The target is a DUF559 domain-containing protein from Pseudonocardiaceae.

Target sequence: MVDACRRLSRRIRLTTAHWNVTLASADGVIIGRPDAWYDDVGLAWEIDSRAFHYGPRDYERTLARNSRYAAAGILVVQTLPARLRDNPEAVAAELEKAHRAAAARPRPPVRIVEGS

Starting antibody Fv, with heavy (HC) and light (LC) chains each numbered sequentially: VH: QVQLQESGPGLVKPSETLSLTCTVSGGDEDFNFLNVGWIRQPPGKGLEWIGSIYGNGSTYYNPSLKSRVTISVDTSKNQFSLKMNSMTAADTAVYYCARMLTLKDVYGNGRYDRFVNYWGQGTLVTVSS VL: QSALTQPPSVSGAPGQRVAISCTGSSAIFGEENNVHWYQQLPRTAPKLLIYGSNERRSGVPDRFSGSQSGTSASLVITGLQPEDEADYFCQSHVDKPYVYVFGTGTKVTVL

A model of the two together, with the target as the first chain:
């Protein structure tokens, strides 16, 4: 899945994404770790996996994460893995549109946390 | 809000090994151990960084202490620890556990920021016979 | 090992301005590493006031400000309040070797 996302990101000529990086707000508070981060515009891309078979999804954790992104001024695109697999062109169009929207506004004061 | 609490003995005999544990609570479990470490302060004196450990296991120690310090993490217990061998009276200090943060310069100002984001409450360790 | 030097003490009356310098060698400041500031109230742990040279932590009053130029950094407290009586430490880092470096500390006394 990550390899498919990387190939898609390169194909549509968006700026270079940072993969699985941790983000902090302007005051140094940890926000989250999106699957892809477009640092130049403040865009996060989340590829929400679904549970195969049983077990509930942690919907409350996703809502809490999205609230942190919104409070930080981060634009978020969420993509189901099945849609990425089955209709990558539609996903690419969604990403391009979101990237343009993010670029049209002030970049949020969000920084990447170094992990080593 | 993340909270850090030191635990361990308050008295250590000369030449023995100090062992301290820091318990982390609150915050987001996924991010509590990205970069953690230890800092000490002799009574009435300044602060000295002892060392840090990153979530990937990389360790960094103050060169003046490196030969006798080990920092480790046990995320299953929400804890990290300090071991310091060959204690002397000069090692008497308040020991703080801490969460560090390094912010990358990815937006053009050319600087990295490495700082102490959160401090524990501190525990006094006295080295005395 | 390189040190960050601060005056041992500064004082001011309530409402006045005080400034705390933090100076170091080019070994510390040569890569333009930012200075961060901590407040330590009596018998408590330090807490982060300012990071990245001039960014106030959430909840820090705007009477605290930081700046940095060359091999010198400064913390300024305007409108000095009795609760500002504390020790203040600057801090930076060196990458080779990897070290966090704290300043010598400054006691602020409110008269």
């Amino acid at each position: 899945m990550v390899d498919a996302c990387r190939r898609l990101s390169r194909r549509i000529r968006l700026t270079t994404a940072h993969w699985n990086v941790t983000l902090a707000s302007a005051d140094g508070v940890i926000i989250g770790r999106p699957d892809a981060w477009y640092d130049d515009v403040g865009l996060a891309w989340e590829i929400d996996s679904r549970a195969f078979h049983y077990g509930p999804r942690d919907y409350e954790r996703t809502l809490a994460r999205n609230s942190r992104y919104a409070a930080a001024g981060i634009l978020v695109v969420q993509t189901l893995p099945a849609r990425l697999r089955d209709n990558p062109e539609a996903v690419a169009a969604e990403l391009e549109k979101a990237h343009r929207a993010a670029a049209a506004r002030p970049r949020p004061p969000v920084r990447i946390v170094e992990g080593s | 809000q993340v909270q850090l609490q030191e635990s361990g003995p308050g008295l250590v005999k000369p030449s023995e090994t100090l062992s301290l544990t820091c318990t982390v609570s609150g915050g987001d479990e996924d991010f509590n151990f990205l970069n953690v470490g230890w800092i000490r302060q002799p009574p009435g004196k300044g602060l000295e960084w002892i060392g840090s450990i990153y979530g990937n296991g990389s360790t960094y120690y103050n060169p003046s202490l490196k030969s006798r310090v080990t920092i480790s993490v046990d995320t299953s217990k929400n804890q990290f620890s300090l071991k310091m061998n060959s204690m002397t009276a000069a090692d008497t200090a308040v020991y703080y556990c801490a969460r560090m943060l390094t912010l990358k310069d990815v937006y053009g100002n050319g600087r990295y920021d490495r700082f102490v984001n959160y401090w524990g409450q501190g525990t006094l360790v006295t080295v005395s016979s | 090992q390189s040190a960050l030097t601060q005056p041992p003490s500064v004082s001011g009356a309530p409402g006045q301005r005080v400034a705390i310098s933090c100076t170091g060698s080019s070994a510390i400041f040569g890569e333009e590493n930012n200075v961060h500031w901590y407040q330590q109230l009596p018998r408590t742990a330090p807490k982060l006031l300012i990071y990245g040279s001039n960014e106030r932590r959430s909840g820090v009053p705007d009477r605290f400000s930081g700046s940095q130029s060359g091999t010198s950094a400064s913390l300024v407290i305007t409108g000095l309040q009795p609760e500002d009586e504390a020790d203040y430490f600057c801090q930076s880092h060196v990458d080779k070797p990897y070290v966090y470096v704290f300043g010598t500390g400054t006691k602020v006394t409110v008269l």

Every structure here, like every gain, loss or neutral effect, is a computational estimate and not a measurement.

What happens with glutamate in place of HC Asp105 and tyrosine in place of HC Asp113, both in CDR-H3? Asp105 grazes target Arg111, while Asp113 forms a salt bridge with it.

Prediction: The modelled interface deteriorates. Tyr113 packs against the arginine and hydrogen-bonds to it, but a neutral ring probably cannot replace the charge pair. The starting sequence remains the best design so far.

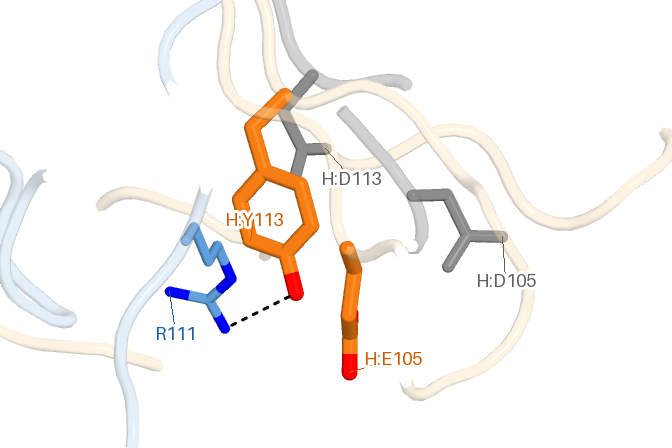
Tyrosine in place of HC Asp113 and glutamate in place of HC Asp105 by target Arg111, with old side chains gray, new ones orange and target residues blue. In every panel, a dashed line is a polar contact in that particular model; a bond that most other predictions lack is treated as absent in the text.

What about arginine in place of HC Leu34 (CDR-H1), asparagine in place of HC Asp105, histidine in place of HC Tyr107 and serine in place of HC Asp113? Leu34 rests against target Thr22, and Tyr107 brushes target Asp39 and Asp40.

Prediction: This variant underperforms badly in silico. Arg34 hydrogen-bonds to Thr22 but sits near target Arg33, and the other new residues make no lasting contact. Repulsion and the lost Asp113 salt bridge may both contribute.

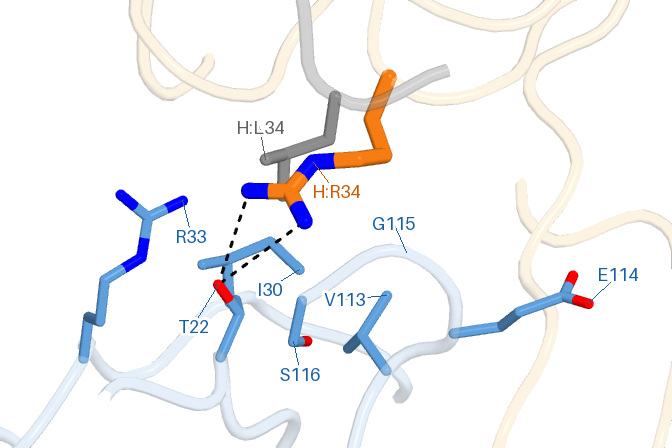
Arginine in place of HC Leu34, with target Thr22, Ile30 and Arg33.

Suppose phenylalanine stands in place of HC Asp28 (CDR-H1), leucine in place of HC Met100, threonine in place of HC Val106 and tyrosine in place of HC Asp113? Asp28 pairs with target Arg68, Met100 has no stable contact, and Val106 skims target Asp39 and Ile112.

Prediction: The modelled interface deteriorates. Phe28 lies against target Ile30 to Gly32 and Arg68, and Thr106 hydrogen-bonds to Asp39. These gains apparently fail to offset losses that include the salt bridges of both aspartates.

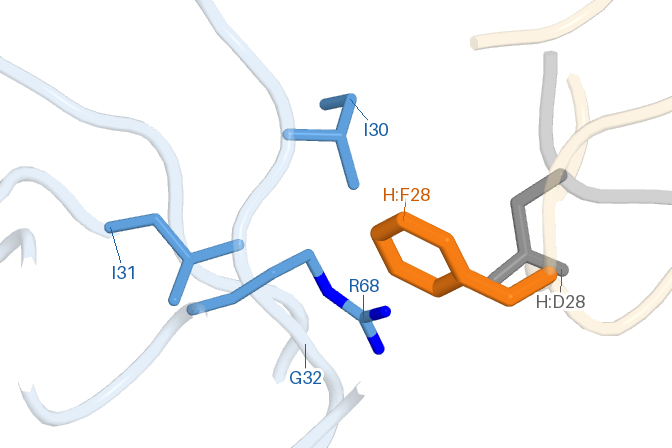
Phenylalanine in place of HC Asp28, with target Ile30, Ile31, Gly32 and Arg68.

How does the design take serine in place of HC Tyr60 (CDR-H2), asparagine in place of HC Leu101, leucine in place of HC Thr102 and glutamine in place of LC Arg57 (CDR-L2)? Leu101 nestles against target Gly28 and Val113, and Thr102 pairs backbones with target Glu114. Tyr60 and Arg57 only graze target Ser116 and Asp27, respectively.

Prediction: It underperforms severely in silico, with no reliable placement on the target. Polar asparagine may suit the nonpolar Val113 patch poorly, though no substitution is tested alone.

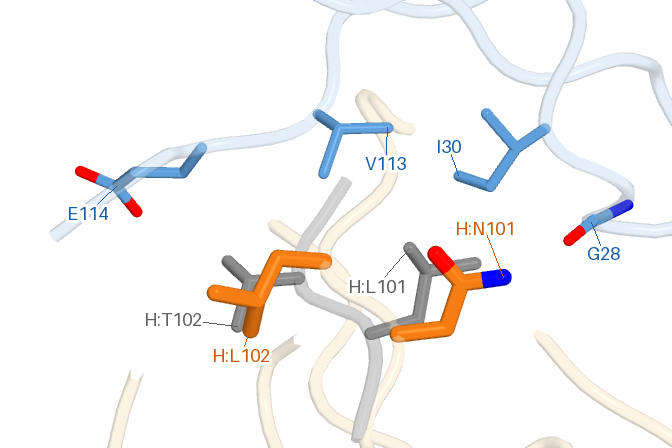
Leucine in place of HC Thr102 and asparagine in place of HC Leu101, overlaid on the earlier pose by target Gly28, Val113 and Glu114.

What follows from phenylalanine in place of HC Tyr54 (CDR-H2) and tyrosine in place of HC Lys104 (CDR-H3)? Tyr54 covers target Gly115 and Ser116. Lys104 has backbone hydrogen bonds with target Arg111 and Ile112, and leans on Ile112 and Glu114.

Prediction: The modelled interface deteriorates sharply. The complex is too uncertain for contacts to explain why.

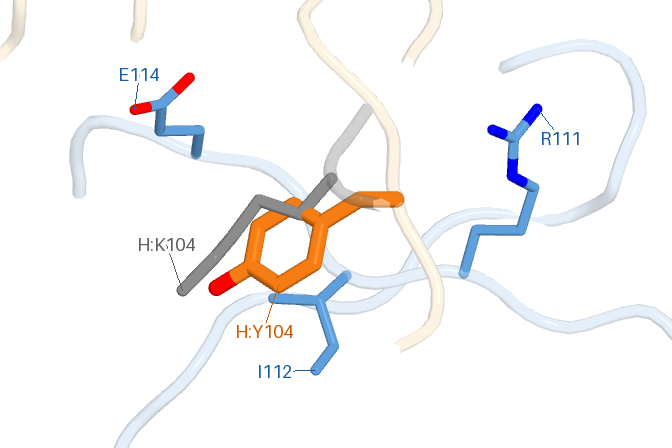
Tyrosine in place of HC Lys104, with target Arg111, Ile112 and Glu114.

And isoleucine in place of HC Phe31 (CDR-H1), phenylalanine in place of HC Tyr54, lysine in place of HC Ser58 (CDR-H2) and tyrosine in place of HC Asp113? Phe31 lies across target Thr22, Ile30, Gly32 and Arg33, while Ser58 brushes target Ser116.

Prediction: In silico, this step underperforms by far. Ile31 and Lys58 hold no contact, Phe54 keeps only target Gly115, and Tyr113 merely leans on target Arg111. Thinner packing and the missing charge pair are plausible causes.

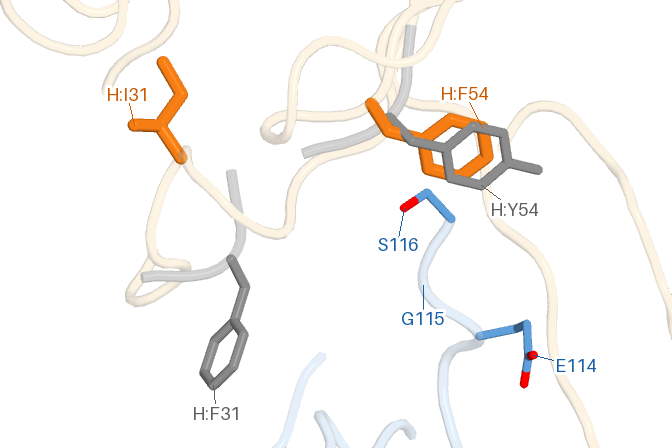
Isoleucine in place of HC Phe31 and phenylalanine in place of HC Tyr54, with the old binder overlaid on the new pose by target Glu114 to Ser116.

What of asparagine in place of both HC Asp28 and HC Asp105, isoleucine in place of HC Leu103 and tyrosine in place of LC Ser58 (CDR-L2)? Leu103 touches target Arg111 and Val113 and bonds to Arg111 through the backbone. Ser58 rests on target Asp27.

Prediction: The modelled interface deteriorates greatly. Ile103 and Tyr58 keep their packing, but the backbone bond and the salt bridge to target Arg68 disappear. Removing acids near target arginines may contribute.

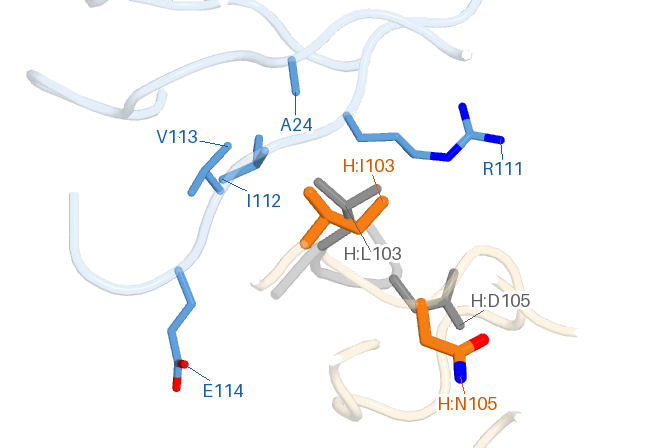
Isoleucine in place of HC Leu103 and asparagine in place of HC Asp105, with target Ala24 and Arg111 to Glu114.

How does tyrosine in place of HC Lys104, which runs along target Arg111 and Ile112, fare with isoleucine in place of LC Glu55, a CDR-L2 residue without stable contacts?

Prediction: The pair underperforms heavily in silico. No trustworthy pose emerges, leaving the cause open.

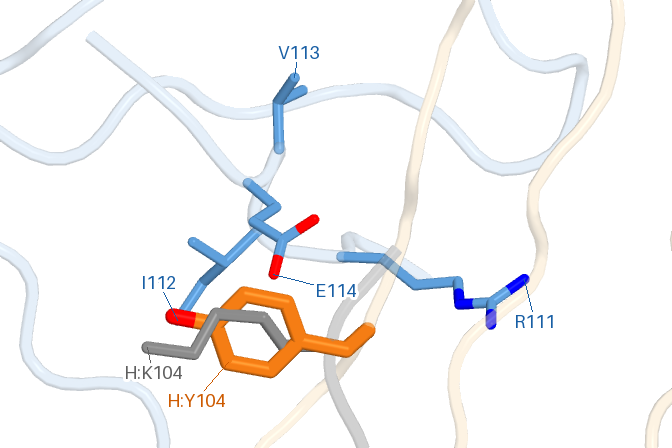
Tyrosine in place of HC Lys104, with target Arg111 to Glu114.

What if asparagine goes in place of both HC Phe31 and HC Asp113, arginine in place of HC Tyr54 and serine in place of HC Asn117 (CDR-H3)? Asn117 hydrogen-bonds to the backbone of target Gly28.

Prediction: There is a steep deterioration in the modelled interface. Asn31 retains only target Ile30, Arg54 just grazes target Glu114 and Gly115, and Asn113 and Ser117 disengage. Losing ring packing and polar anchors together is probably too costly.

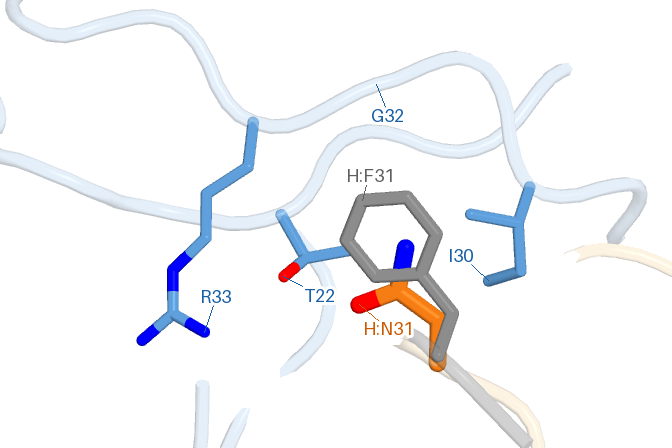
Asparagine in place of HC Phe31, with target Thr22, Ile30, Gly32 and Arg33.

What comes of glutamate in place of HC Tyr54, tyrosine in place of HC Thr102, serine in place of HC Arg111 and phenylalanine in place of LC Tyr51? HC Arg111 has little contact. Tyr51, a framework residue, packs against target Ala26 and Asp27 and hydrogen-bonds to their backbone.

Prediction: The variant underperforms in silico. Tyr102 preserves the backbone pairing and CDR-H2 gains bonds to target Gly115. However, Glu54 misses target Ser116 and Phe51 lacks a hydroxyl for hydrogen bonding, which may outweigh those gains.

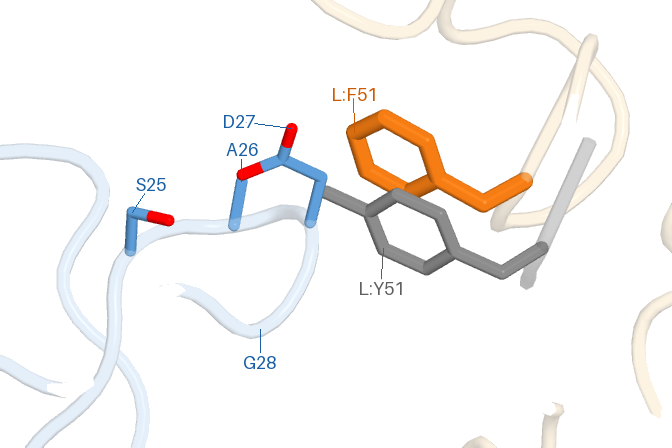
Phenylalanine in place of LC Tyr51, with target Ser25 to Gly28.

How about proline in place of HC Tyr54, glutamine in place of HC Ser58, tryptophan in place of HC Tyr107 and glutamate in place of LC Ser58? Of these, Tyr54 and LC Ser58 make the firm contacts, with the target's C-terminus and Asp27, respectively.

Prediction: The modelled interface deteriorates. None of the new HC residues engages the target, and LC Glu58 puts a negative charge beside Asp27, probably repelling it.

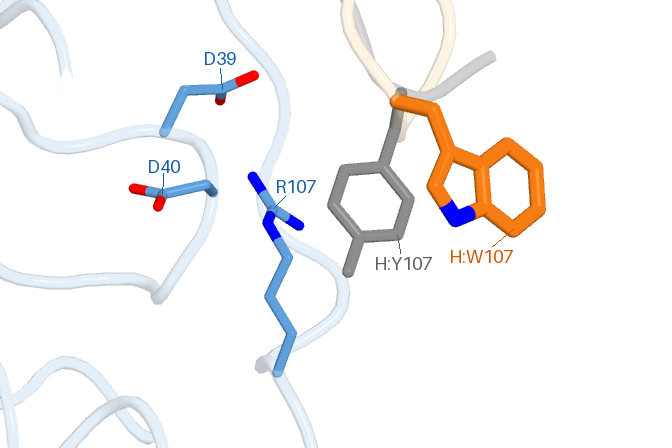
Tryptophan in place of HC Tyr107, with target Asp39, Asp40 and Arg107.

What happens with glutamate in place of HC Phe33 (CDR-H1) and arginine in place of HC Tyr112 (CDR-H3)? Phe33 has no lasting contact, and Tyr112 grazes target Glu114.

Prediction: The modelled interface improves, and this becomes the best design so far. Glu33 hydrogen-bonds to target Thr22 and forms a salt bridge with target Arg33, while Arg112 forms one with Glu114. Complementary charges seem to outweigh the packing that HC Phe31 gives up.

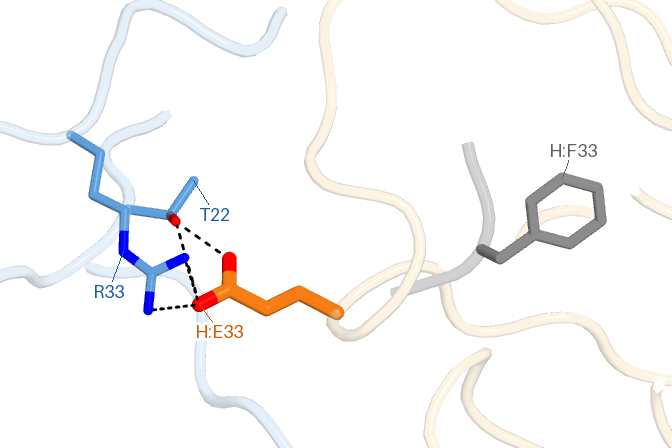
Glutamate in place of HC Phe33, with the old binder overlaid on the new pose by target Thr22 and Arg33.

With those substitutions kept, what do valine in place of HC Tyr54 and tyrosine in place of LC Ser58 do? Tyr54 still covers target Gly115 and Ser116, and Ser58 now has a backbone hydrogen bond with target Asp27.

Prediction: The design underperforms markedly in silico. Both new residues make only glancing contact, and HC Asn56 loses its bond to Ser116. Valine is probably too short to stand in for the ring.

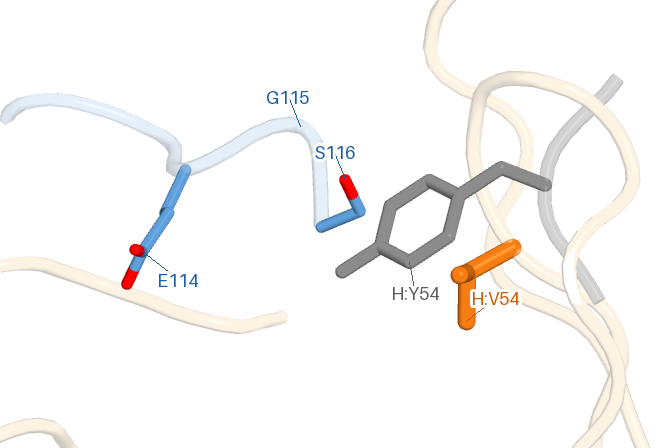
Valine in place of HC Tyr54, with target Glu114 to Ser116.

And proline in place of HC Tyr60 with phenylalanine in place of HC Asp105? The old residues only brush target Ser116 and Arg111, respectively.

Prediction: The modelled interface deteriorates drastically, leaving no dependable pose. Such slight contacts do not explain it, though proline might distort the binder's backbone.

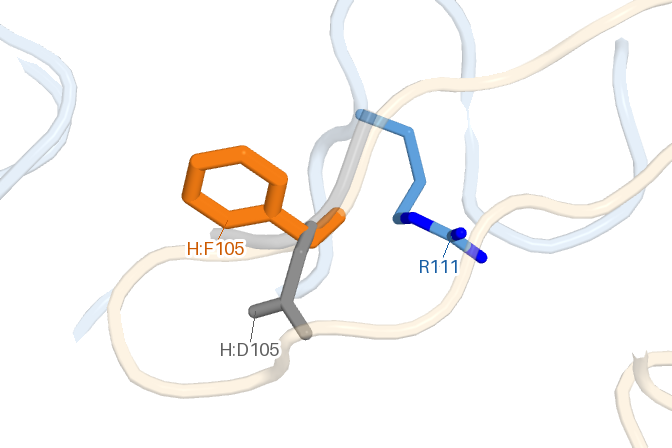
Phenylalanine in place of HC Asp105, with target Arg111.

What about serine in place of HC Asp28, tyrosine in place of HC Lys104, glutamate in place of HC Asp105 and threonine in place of HC Val106? Lys104 pairs backbones with target Ile112. Asp28 now only grazes target Arg68, Asp105 brushes target Arg111, and Val106 skims target Asp39 and Arg107.

Prediction: This step outperforms the best design so far in silico and replaces it. Ser28 is out of contact, but Tyr104 keeps the pairing and adds packing on target Glu114, Glu105 reaches Arg111, and Thr106 hydrogen-bonds to target His18 and Asp39. These CDR-H3 substitutions each appeared in unsuccessful variants, so their value probably depends on context.

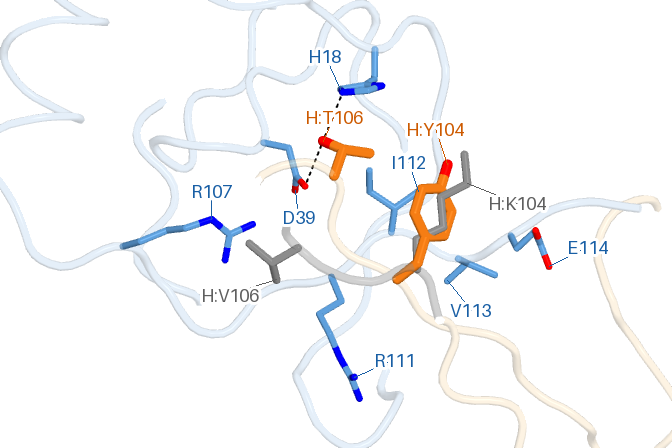
Tyrosine in place of HC Lys104 and threonine in place of HC Val106, with target His18, Asp39, Arg107 and Arg111 to Glu114.

From there, what if lysine returns in place of HC Tyr104, with tyrosine in place of HC Asn35, phenylalanine in place of HC Tyr54 and serine in place of LC Lys96 (CDR-L3)? Tyr104 lies on target Ile112 and Glu114, while Asn35 and Lys96 have no stable contacts.

Prediction: The modelled interface deteriorates substantially. Lys104 and Phe54 preserve the packing, but HC Glu33, Glu105 and Thr106 lose contacts with target Thr22, Arg111 and His18, respectively. Which substitution is responsible is unclear.

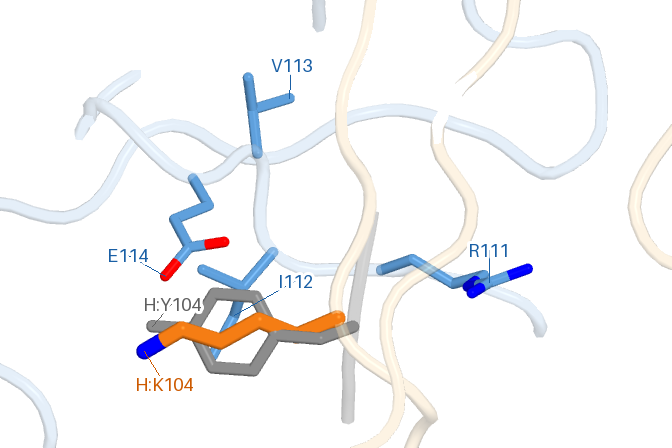
Lysine in place of HC Tyr104, with target Arg111 to Glu114.

What results from serine in place of HC Asn56 (CDR-H2) and isoleucine in place of LC Glu55? Asn56 hydrogen-bonds to target Ser116, and Glu55 has no lasting contact.

Prediction: The modelled interface holds about level, and neither substitution is kept. Ser56 loses the bond and Ile55 grazes target Ala26. That bond may be dispensable, or offset by new LC bonds to target Ala26 and Asp27.

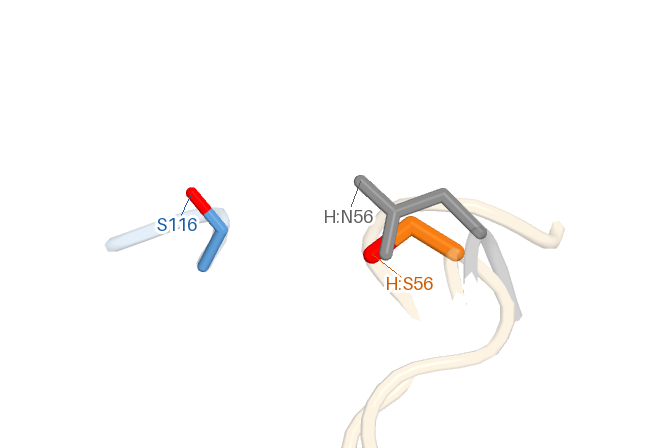
Serine in place of HC Asn56, with target Ser116.

The best design overall carries HC Ser28, Glu33, Tyr104, Glu105, Thr106 and Arg112, and outperforms the start in silico: VH: QVQLQESGPGLVKPSETLSLTCTVSGGSEDFNELNVGWIRQPPGKGLEWIGSIYGNGSTYYNPSLKSRVTISVDTSKNQFSLKMNSMTAADTAVYYCARMLTLYETYGNGRRDRFVNYWGQGTLVTVSS VL: QSALTQPPSVSGAPGQRVAISCTGSSAIFGEENNVHWYQQLPRTAPKLLIYGSNERRSGVPDRFSGSQSGTSASLVITGLQPEDEADYFCQSHVDKPYVYVFGTGTKVTVL

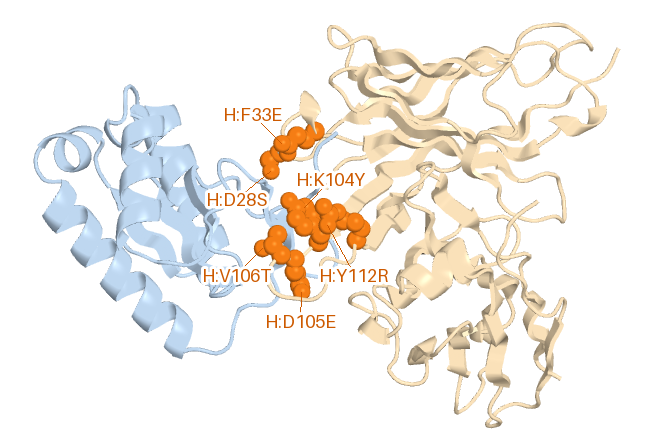
The final complex, with the target pale blue, the binder pale orange and side chains that differ from the start as orange spheres.

What does this target want from a binder? The predictions favor a CDR-H3 running along target Arg111 to Glu114, with backbone pairing from HC positions 102 and 104 and leucines at 101 and 103 against target Val113. They favor complementary charges around it: HC Asp113 for target Arg111, HC Arg112 and Arg114 for target Glu114, and HC Asp30 and Glu33 for target Arg33. In combination with HC Tyr104 and Glu105, a small hydroxyl side chain at HC 106 suits target His18 and Asp39. Tyrosines at HC 54 and LC 51 cover the target's C-terminus and its Ala26 and Asp27.

The predictions disfavor replacing HC Tyr54 or Asp113, and placing a positive charge by target Arg33 or a negative one by target Asp27. Every substitution came with others, so these preferences remain inferences.